The target was a response regulator transcription factor from Micromonospora, possibly a single domain of the full protein.

Target sequence: MIRSAAEILADVNGDTPRRPEPARPTLDPIDRYVLALLADGHTYTAIGRRIGKSKSATTMHLARLYKRLGARNAAHAVAITIRAGLLPAPDPGADQQ

The starting design was a 71-residue minibinder: SEEEIERIALEDIGIEFHGDDEADPQDAIDYIQVMYEDQSPEFVARLKRRGAEEFRRMMARHRAEKAAARA

Predicted structure:
């Protein structure tokens, strides 16, 4: 059976036309705050103090946040978030548009 | 590959917990448990073991450097 061009293109783009479609990621205010703190180089312990969570709770929160963003670590999560326009990007590297 | 994933995980432990004097090996284990929960249980157990070892090495070096500075 030959797959349609639309099916092939959707697969290549990583947005497969399957029933479960990943929702556009949205950041509640705590997640945005945490990502901003990560971008500023704060430790997990320091972040936990600011959001009122234990080290374990903070670590798990951040790891779940990374997975929701498709990120492997803090640096990747920050980059994804900036590219999605959910955190400010540095001026001299700003995307044209 | 699992070898590349392991290398990335160990590198990330050093980055994510860099400078966090109050962190302990359990924090690295918790990070790995959530980040790699989709992997096979055998591989996750290996990552946890290797990650805790990497965390301990990093912290032992940090403590030794601080102790040497006081001597």
């Amino acid at each position: 059976m030959i797959r349609s061009a639309a099916e092939i293109l959707a697969d290549v783009n990583g947005d497969t036309p399957r029933r479960p479609e990943p929702a556009r990621p949205t950041l509640d205010p705590i997640d945005r705050y945490v990502l901003a703190l990560l971008a500023d180089g704060h430790t997990y312990t320091a972040i936990g103090r600011r959001i009122g969570k234990s080290k374990s709770a903070t670590t798990m929160h951040l790891a779940r946040l990374y997975k929701r963003l498709g990120a492997r670590n803090a640096a990747h999560a920050v980059a994804i978030t900036i590219r999605a326009g959910l955190l400010p990007a540095p001026d001299p590297g700003a995307d044209q548009q | 590959s699992e070898e590349e994933i392991e290398r990335i995980a160990l590198e990330d432990i050093g980055i994510e917990f860099h400078g966090d004097d109050e962190a302990d090996p359990q924090d690295a284990i918790d990070y790995i448990q959530v980040m790699y929960e989709d992997q096979s249980p055998e591989f996750v157990a290996r990552l946890k073991r290797r990650g805790a070892e990497e965390f301990r090495r990093m912290m032992a070096r940090h403590r030794a450097e601080k102790a040497a500075a006081r001597a």

Structures and their consequences for binding were all computed, not measured.

The binder met the target with two helices and the loop between them. On the first helix, Glu16 and Phe17 lay against target Tyr44, with Glu16 also reaching Tyr66, Asn73 and Ala74. In the loop, Asp20, Glu22 and Asp24 faced target Thr43, Thr45 and Lys55. The second helix ran along the target's surface from Lys55 to Arg72, presenting Asp27, Asp30, Tyr31, Val34 and Met35. Just beyond it, Glu37 formed a salt bridge with target Lys67.

Each variant carried one binder mutation and was compared with the template, the best design up to that point.

## Variant 1: Gly19Asn

Gly19Asn was expected to leave binding about the same. The loop glycine only grazed target Thr43, and asparagine did likewise. Its amide found no hydrogen-bond partner on the target, and the starting design remained the template.

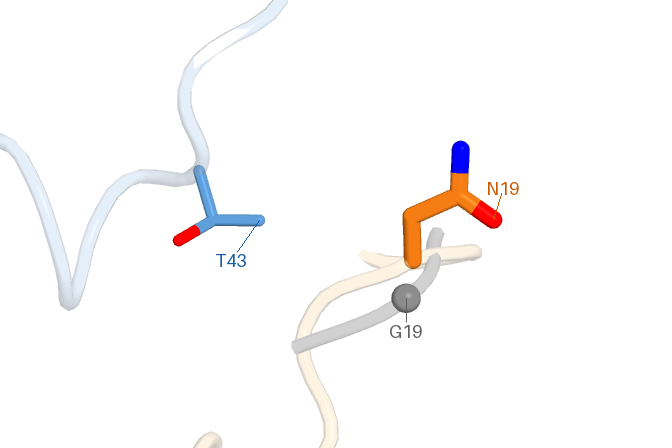
Gly19Asn beside target Thr43, with the old residue in gray, the new side chain in orange and the target in blue. Each close-up shows one of several predicted models, with close polar atoms joined by dashes; the text counts only contacts that most of the models share.

## Variant 2: Glu16Asp

Glu16Asp was expected to help binding, and the variant became the template. On the first helix, glutamate had hydrogen-bonded to target Tyr44, Tyr66 and the backbone of Ala74 while resting against Tyr44, Asn73 and Ala74. Aspartate kept all of this except the bond to Tyr66.

The gain therefore did not come from added contacts at this position. One plausible reading is that the shorter, less flexible side chain placed its carboxylate in the same site at a lower cost in strain or mobility.

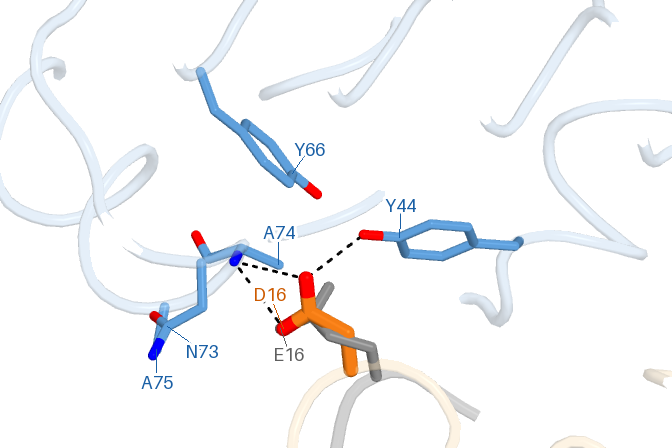
Glu16Asp among target Tyr44, Tyr66, Asn73, Ala74 and Ala75.

## Variant 3: Gly19Asn

Gly19Asn, now in the Asp16 template, again made no appreciable difference to expected binding. Either residue merely brushed target Thr43. Elsewhere, binder Met35 picked up a contact with target Lys67, without evident benefit. Glycine was retained.

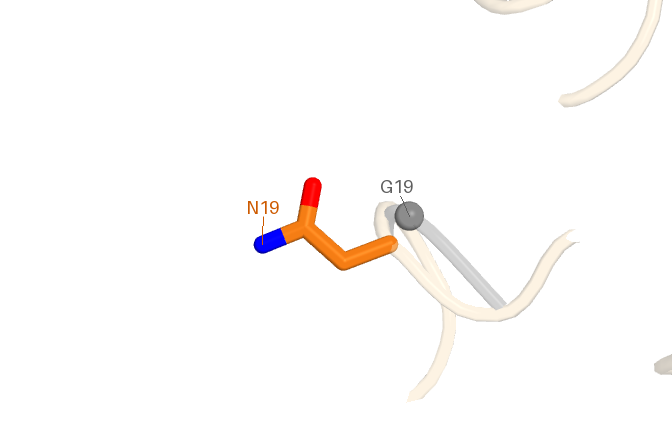
Gly19Asn in the Asp16 template, with no target residue near enough to be drawn.

## Variant 4: Gln39Glu

For Gln39Glu, the expected effect was neutral. This position lay in the loop after the second helix, and neither side chain made lasting contact with the target. The added negative charge had no partner there, and the mutation was not kept.

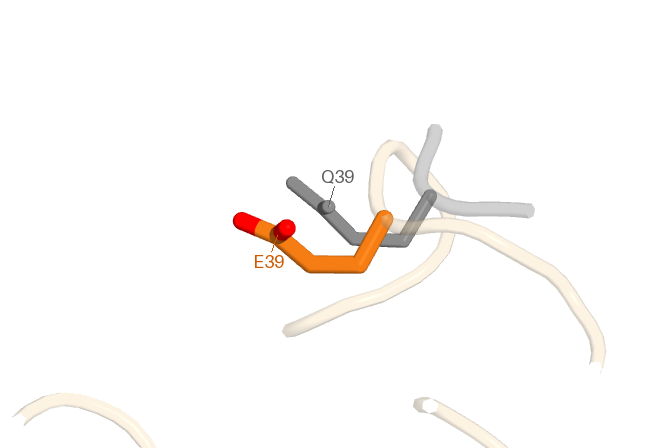
Gln39Glu, with no target residue close enough to appear.

## Variant 5: Glu22Gln

Glu22Gln was expected neither to help nor to hurt. In the template, this loop glutamate lay against target Thr45 and formed a salt bridge with Arg49. Glutamine kept the Thr45 contact, lost the salt bridge and hydrogen-bonded to target Lys55 through its backbone, as Glu22 had in the starting design. The charge thus seemed dispensable, perhaps because water competes well for exposed ion pairs. The template kept Glu22.

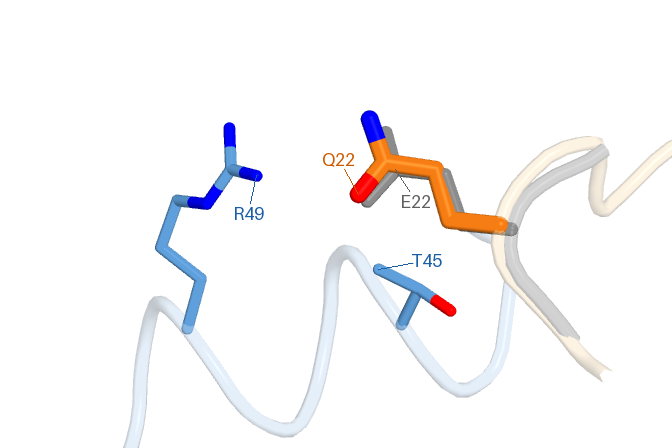
Glu22Gln next to target Thr45 and Arg49.

## Variant 6: Met35Trp

Met35Trp was expected to hurt binding severely and was discarded. Methionine, on the second helix, had fitted against target Ala63, Tyr66 and Arg72. With tryptophan, the binder could not be placed reliably on the target, so no new contacts could be assigned. A flexible, unbranched chain can adapt to a space that a large, rigid indole probably could not enter.

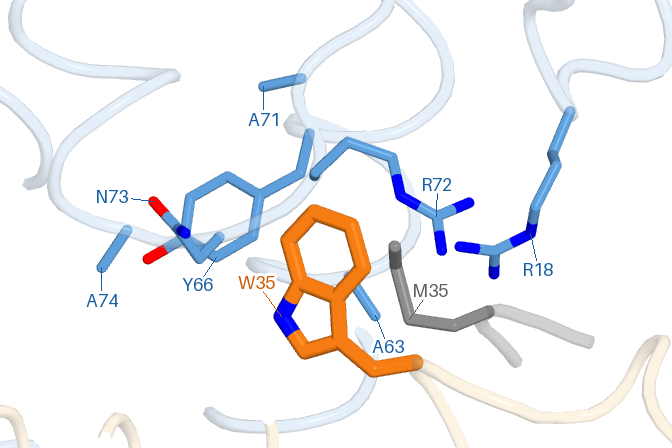
Met35Trp with target Arg18, Ala63, Tyr66, Ala71, Arg72, Asn73 and Ala74.

## Variant 7: Val34Leu

Val34Leu was expected to hurt, so valine stayed. From the second helix, valine had touched target Met60, Ala63 and Arg64, and its backbone had hydrogen-bonded to Lys67. Leucine preserved these interactions except the one with Arg64, and binder Asp30 also lost contact with target Thr59. The longer side chain covered less of the target, suggesting that it held the helix in a poorer position than compact valine did.

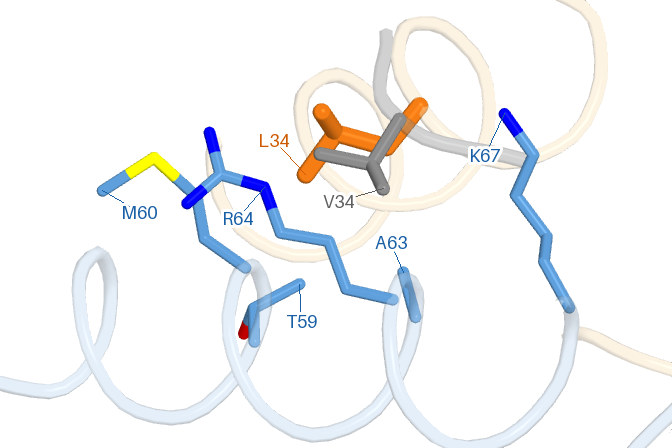
Val34Leu facing target Thr59, Met60, Ala63, Arg64 and Lys67.

## Variant 8: Asp16Val

A large loss of binding was expected from Asp16Val, which was not carried forward. Aspartate had hydrogen-bonded to target Tyr44 and the Ala74 backbone, whereas valine, unable to form side-chain hydrogen bonds, held no persistent contact at all.

The disturbance spread along the binder. Asp12 lost its close fit against target Asn73, and Asp20 lost its bonds to the backbone of target Tyr44 and Thr45. A new contact between binder Ile15 and target Asn73 did not compensate. Asp16 appeared to anchor both the first helix and the adjoining loop.

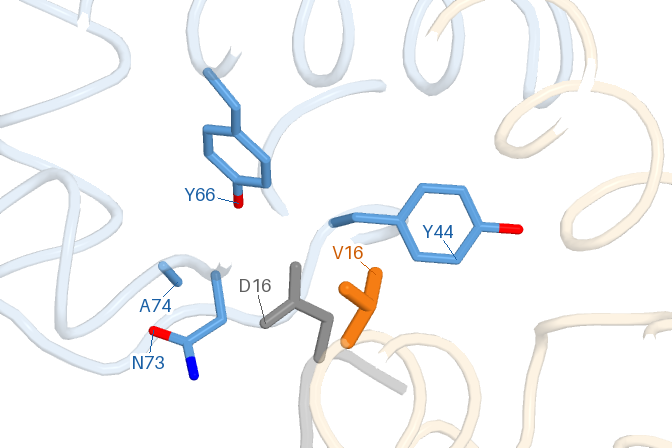
Asp16Val with target Tyr44, Tyr66, Asn73 and Ala74.

## Variant 9: Tyr31Phe

Tyr31Phe was expected to help and was adopted into the template. On the second helix, tyrosine had rested against target Tyr66 and hydrogen-bonded to the backbone of Arg72. Phenylalanine kept the Tyr66 contact without that bond, while binder Met35 gained a contact with target Lys67.

That Met35 contact had also appeared in variant 3 without benefit, making it an unlikely explanation. A hydroxyl must shed water to enter an interface, and the bond made by this one may not have repaid the cost.

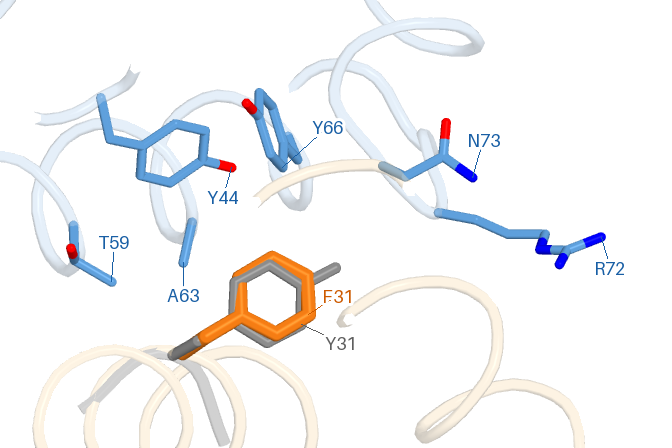
Tyr31Phe amid target Tyr44, Thr59, Ala63, Tyr66, Arg72 and Asn73.

## Variant 10: Asp16Tyr

With Asp16Tyr, binding was expected to suffer greatly, and aspartate was retained. No dependable bound arrangement emerged for this variant. Although tyrosine can form hydrogen bonds, its ring was probably too bulky for the site between target Tyr44, Asn73 and Ala74, and its hydroxyl too far from the helix to replace the carboxylate.

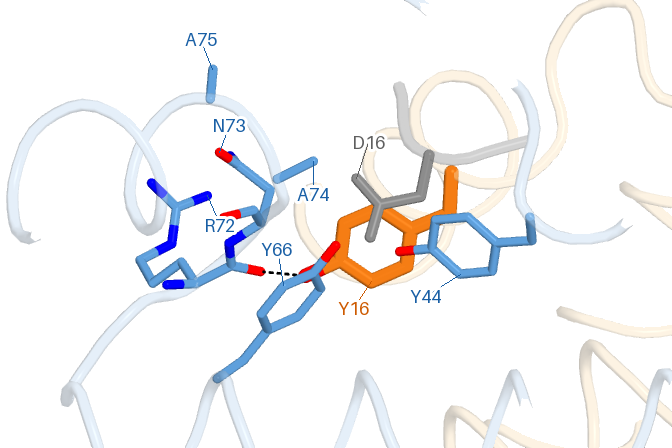
Asp16Tyr with target Tyr44, Tyr66, Arg72, Asn73, Ala74 and Ala75.

## Variant 11: Asp12Arg

Asp12Arg was expected to hurt binding substantially and was set aside. On the first helix, aspartate had lain against target Arg72 and Asn73, forming a salt bridge with the former and a hydrogen bond with the latter. Arginine still touched Arg72 and bonded to its backbone, but no longer engaged Asn73.

Binder Ile8 and Met35 both lost contact with target Arg72, and Asp30 with Thr59, although Phe31 now reached Thr59 and Ala63. A long, positively charged side chain likely crowded and repelled the target arginine, disturbing the binder residues around it.

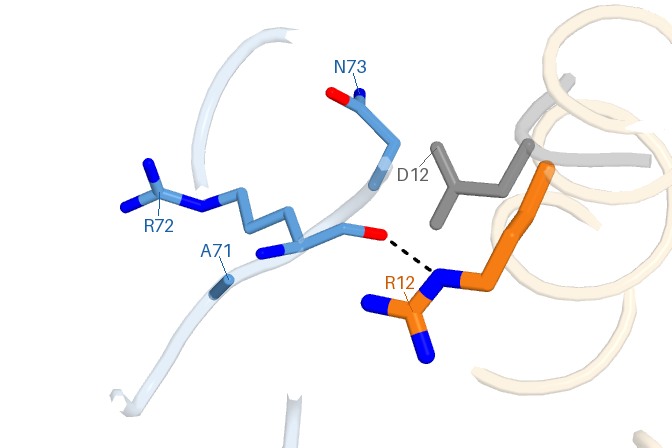
Asp12Arg near target Ala71, Arg72 and Asn73.

## Variant 12: Asp12Ala

Asp12Ala was expected to help, and it joined Asp16 and Phe31 in the template. Alanine gave up the salt bridge to target Arg72 and the hydrogen bond to Asn73, simply resting against Asn73. Binder Glu11 also lost its salt bridge to Arg72. On the second helix, Phe31 gained contacts with target Thr59 and Ala63 as Asp30 withdrew from Thr59.

The same second-helix shift had accompanied Asp12Arg, but here binder Ile8 and Met35 stayed against target Arg72. A small, helix-favoring residue may have allowed a close approach without disturbing them. The result also suggested that arginine had hurt through its own bulk or charge, since losing the salt bridge was tolerated.

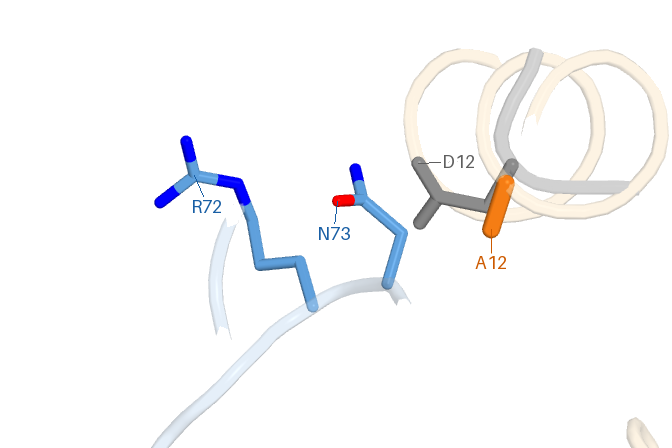
Asp12Ala alongside target Arg72 and Asn73.

## Variant 13: Asp16Val

In the template carrying Ala12 and Phe31, Asp16Val was once more expected to hurt badly. This time the position of the whole binder became uncertain. The improvements elsewhere apparently could not replace the hydrogen bonds from aspartate to target Tyr44 and the Ala74 backbone, and Asp16 was kept.

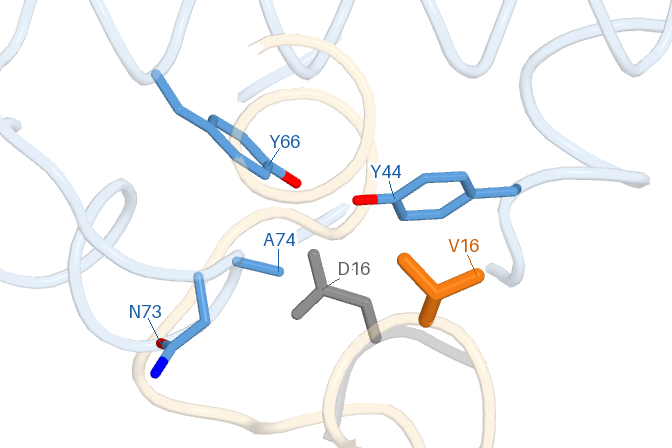
Asp16Val laid onto the earlier design's pose, with target Tyr44, Tyr66, Asn73 and Ala74.

## Variant 14: Met35Ile

Met35Ile was expected to hurt binding, leaving the template unchanged. Where methionine had spanned target Ala63, Tyr66 and Arg72, isoleucine reached only Ala63. Binder Asp16 gained a hydrogen bond to target Tyr66, but this did not offset the loss. Taken with the tryptophan variant, the result implied that hydrophobicity alone was insufficient and that the site called for a long, slender side chain.

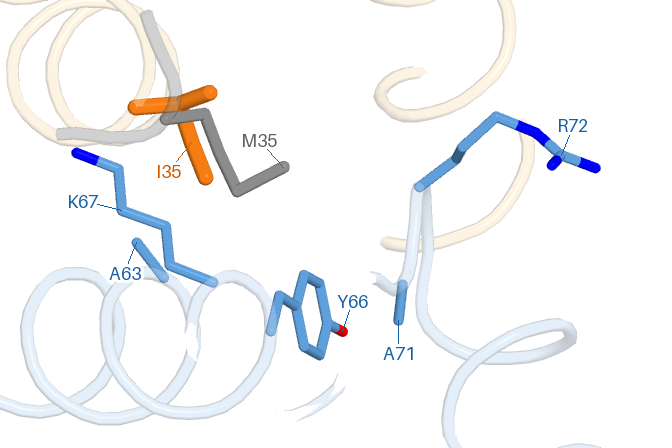
Met35Ile with target Ala63, Tyr66, Lys67, Ala71 and Arg72.

## Variant 15: Gly19Arg

Little change in binding was expected from Gly19Arg. Arginine skimmed target Gly41 as well as Thr43 but made no firm interaction, and binder Val34 lost its contact with target Arg64. Having tolerated both an amide and a long cationic side chain, this loop position appeared peripheral. It remained glycine.

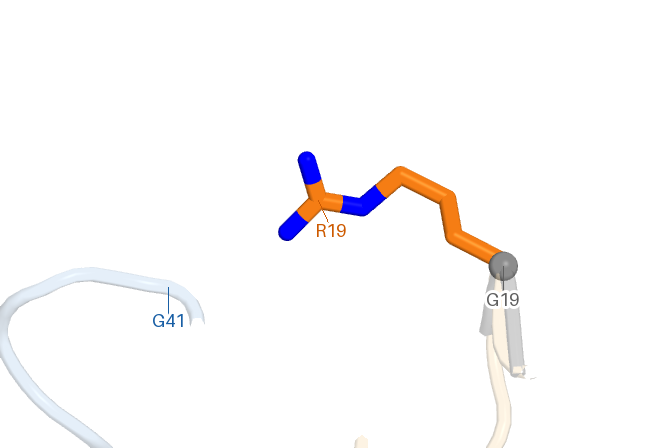
Gly19Arg close to target Gly41.

## Variant 16: Phe31Leu

Phe31Leu left expected binding essentially unaltered and was not adopted. Leucine maintained the contacts with target Thr59 and Ala63 but fell short of Tyr66, while binder Asp30 regained its contact with Thr59. Together with Tyr31Phe, this suggested that a nonpolar side chain mattered more here than an aromatic ring.

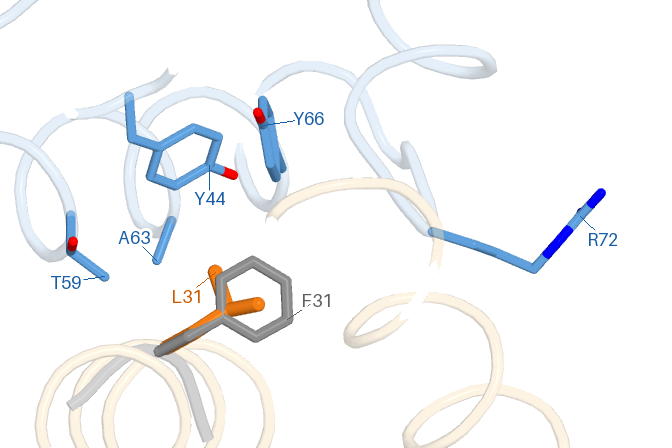
Phe31Leu among target Tyr44, Thr59, Ala63, Tyr66 and Arg72.

## Variant 17: Asp30Glu

Asp30Glu was expected to have no clear effect, and the template kept aspartate. From the second helix, both acids hydrogen-bonded to target Ser56. Glutamate also leaned against that serine, and binder Asp16 gained a bond to target Tyr66. The extra contacts brought no apparent advantage, and side-chain length seemed less critical here than at position 16.

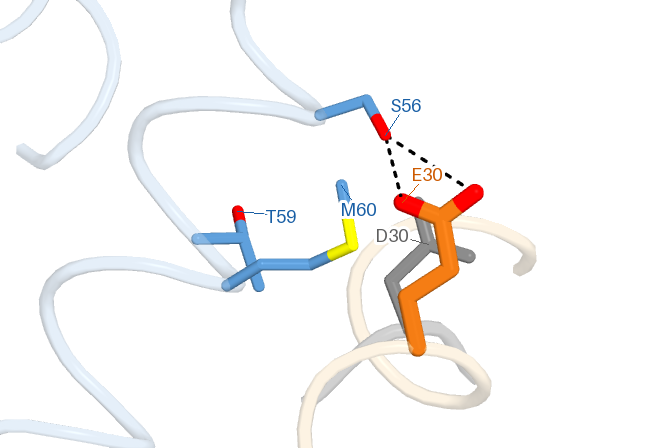
Asp30Glu facing target Ser56, Thr59 and Met60.

## The resulting design

The best design overall carried Asp12Ala + Glu16Asp + Tyr31Phe. It was expected to bind far better than the starting design, and its interface was predicted with confidence.

Final sequence: SEEEIERIALEAIGIDFHGDDEADPQDAIDFIQVMYEDQSPEFVARLKRRGAEEFRRMMARHRAEKAAARA

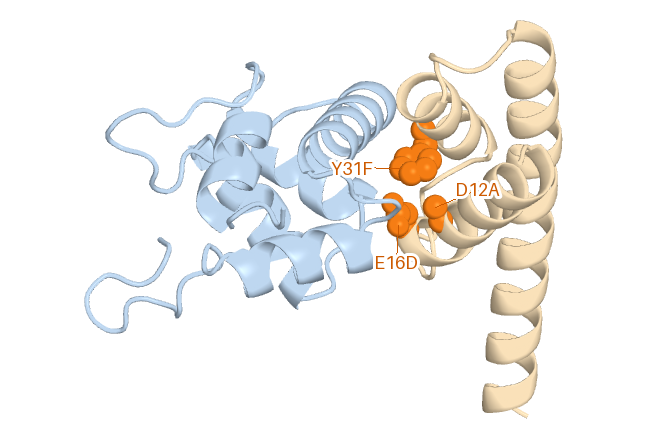
The whole final complex, with the target in pale blue, the binder in pale orange and the side chains that differ from the start as orange spheres.

## What the predictions favor for this target

The predictions favored a short carboxylate at binder position 16, hydrogen-bonded to target Tyr44 and the Ala74 backbone. Glutamate served less well, and valine and tyrosine were strongly disfavored. At position 12, beside target Arg72 and Asn73, alanine was preferred to aspartate, and arginine was the residue to avoid.

On the second helix, they favored nonpolar side chains of matched shape around target Ala63: phenylalanine or leucine at 31, compact valine at 34, and flexible methionine at 35, extending to Tyr66 and Arg72. Tyrosine at 31, leucine at 34, and isoleucine or especially tryptophan at 35 were disfavored.

Binder positions 19, 22, 30 and 39 tolerated the substitutions tried. Ile8, Ile15, Phe17, Asp20, Asp24, Asp27 and Glu37 also contacted the target, the last three at Lys55 or Lys67, but were never varied. Overall, the predictions rewarded fit above added polar contacts, as each retained mutation shortened a side chain and gave up a hydrogen bond.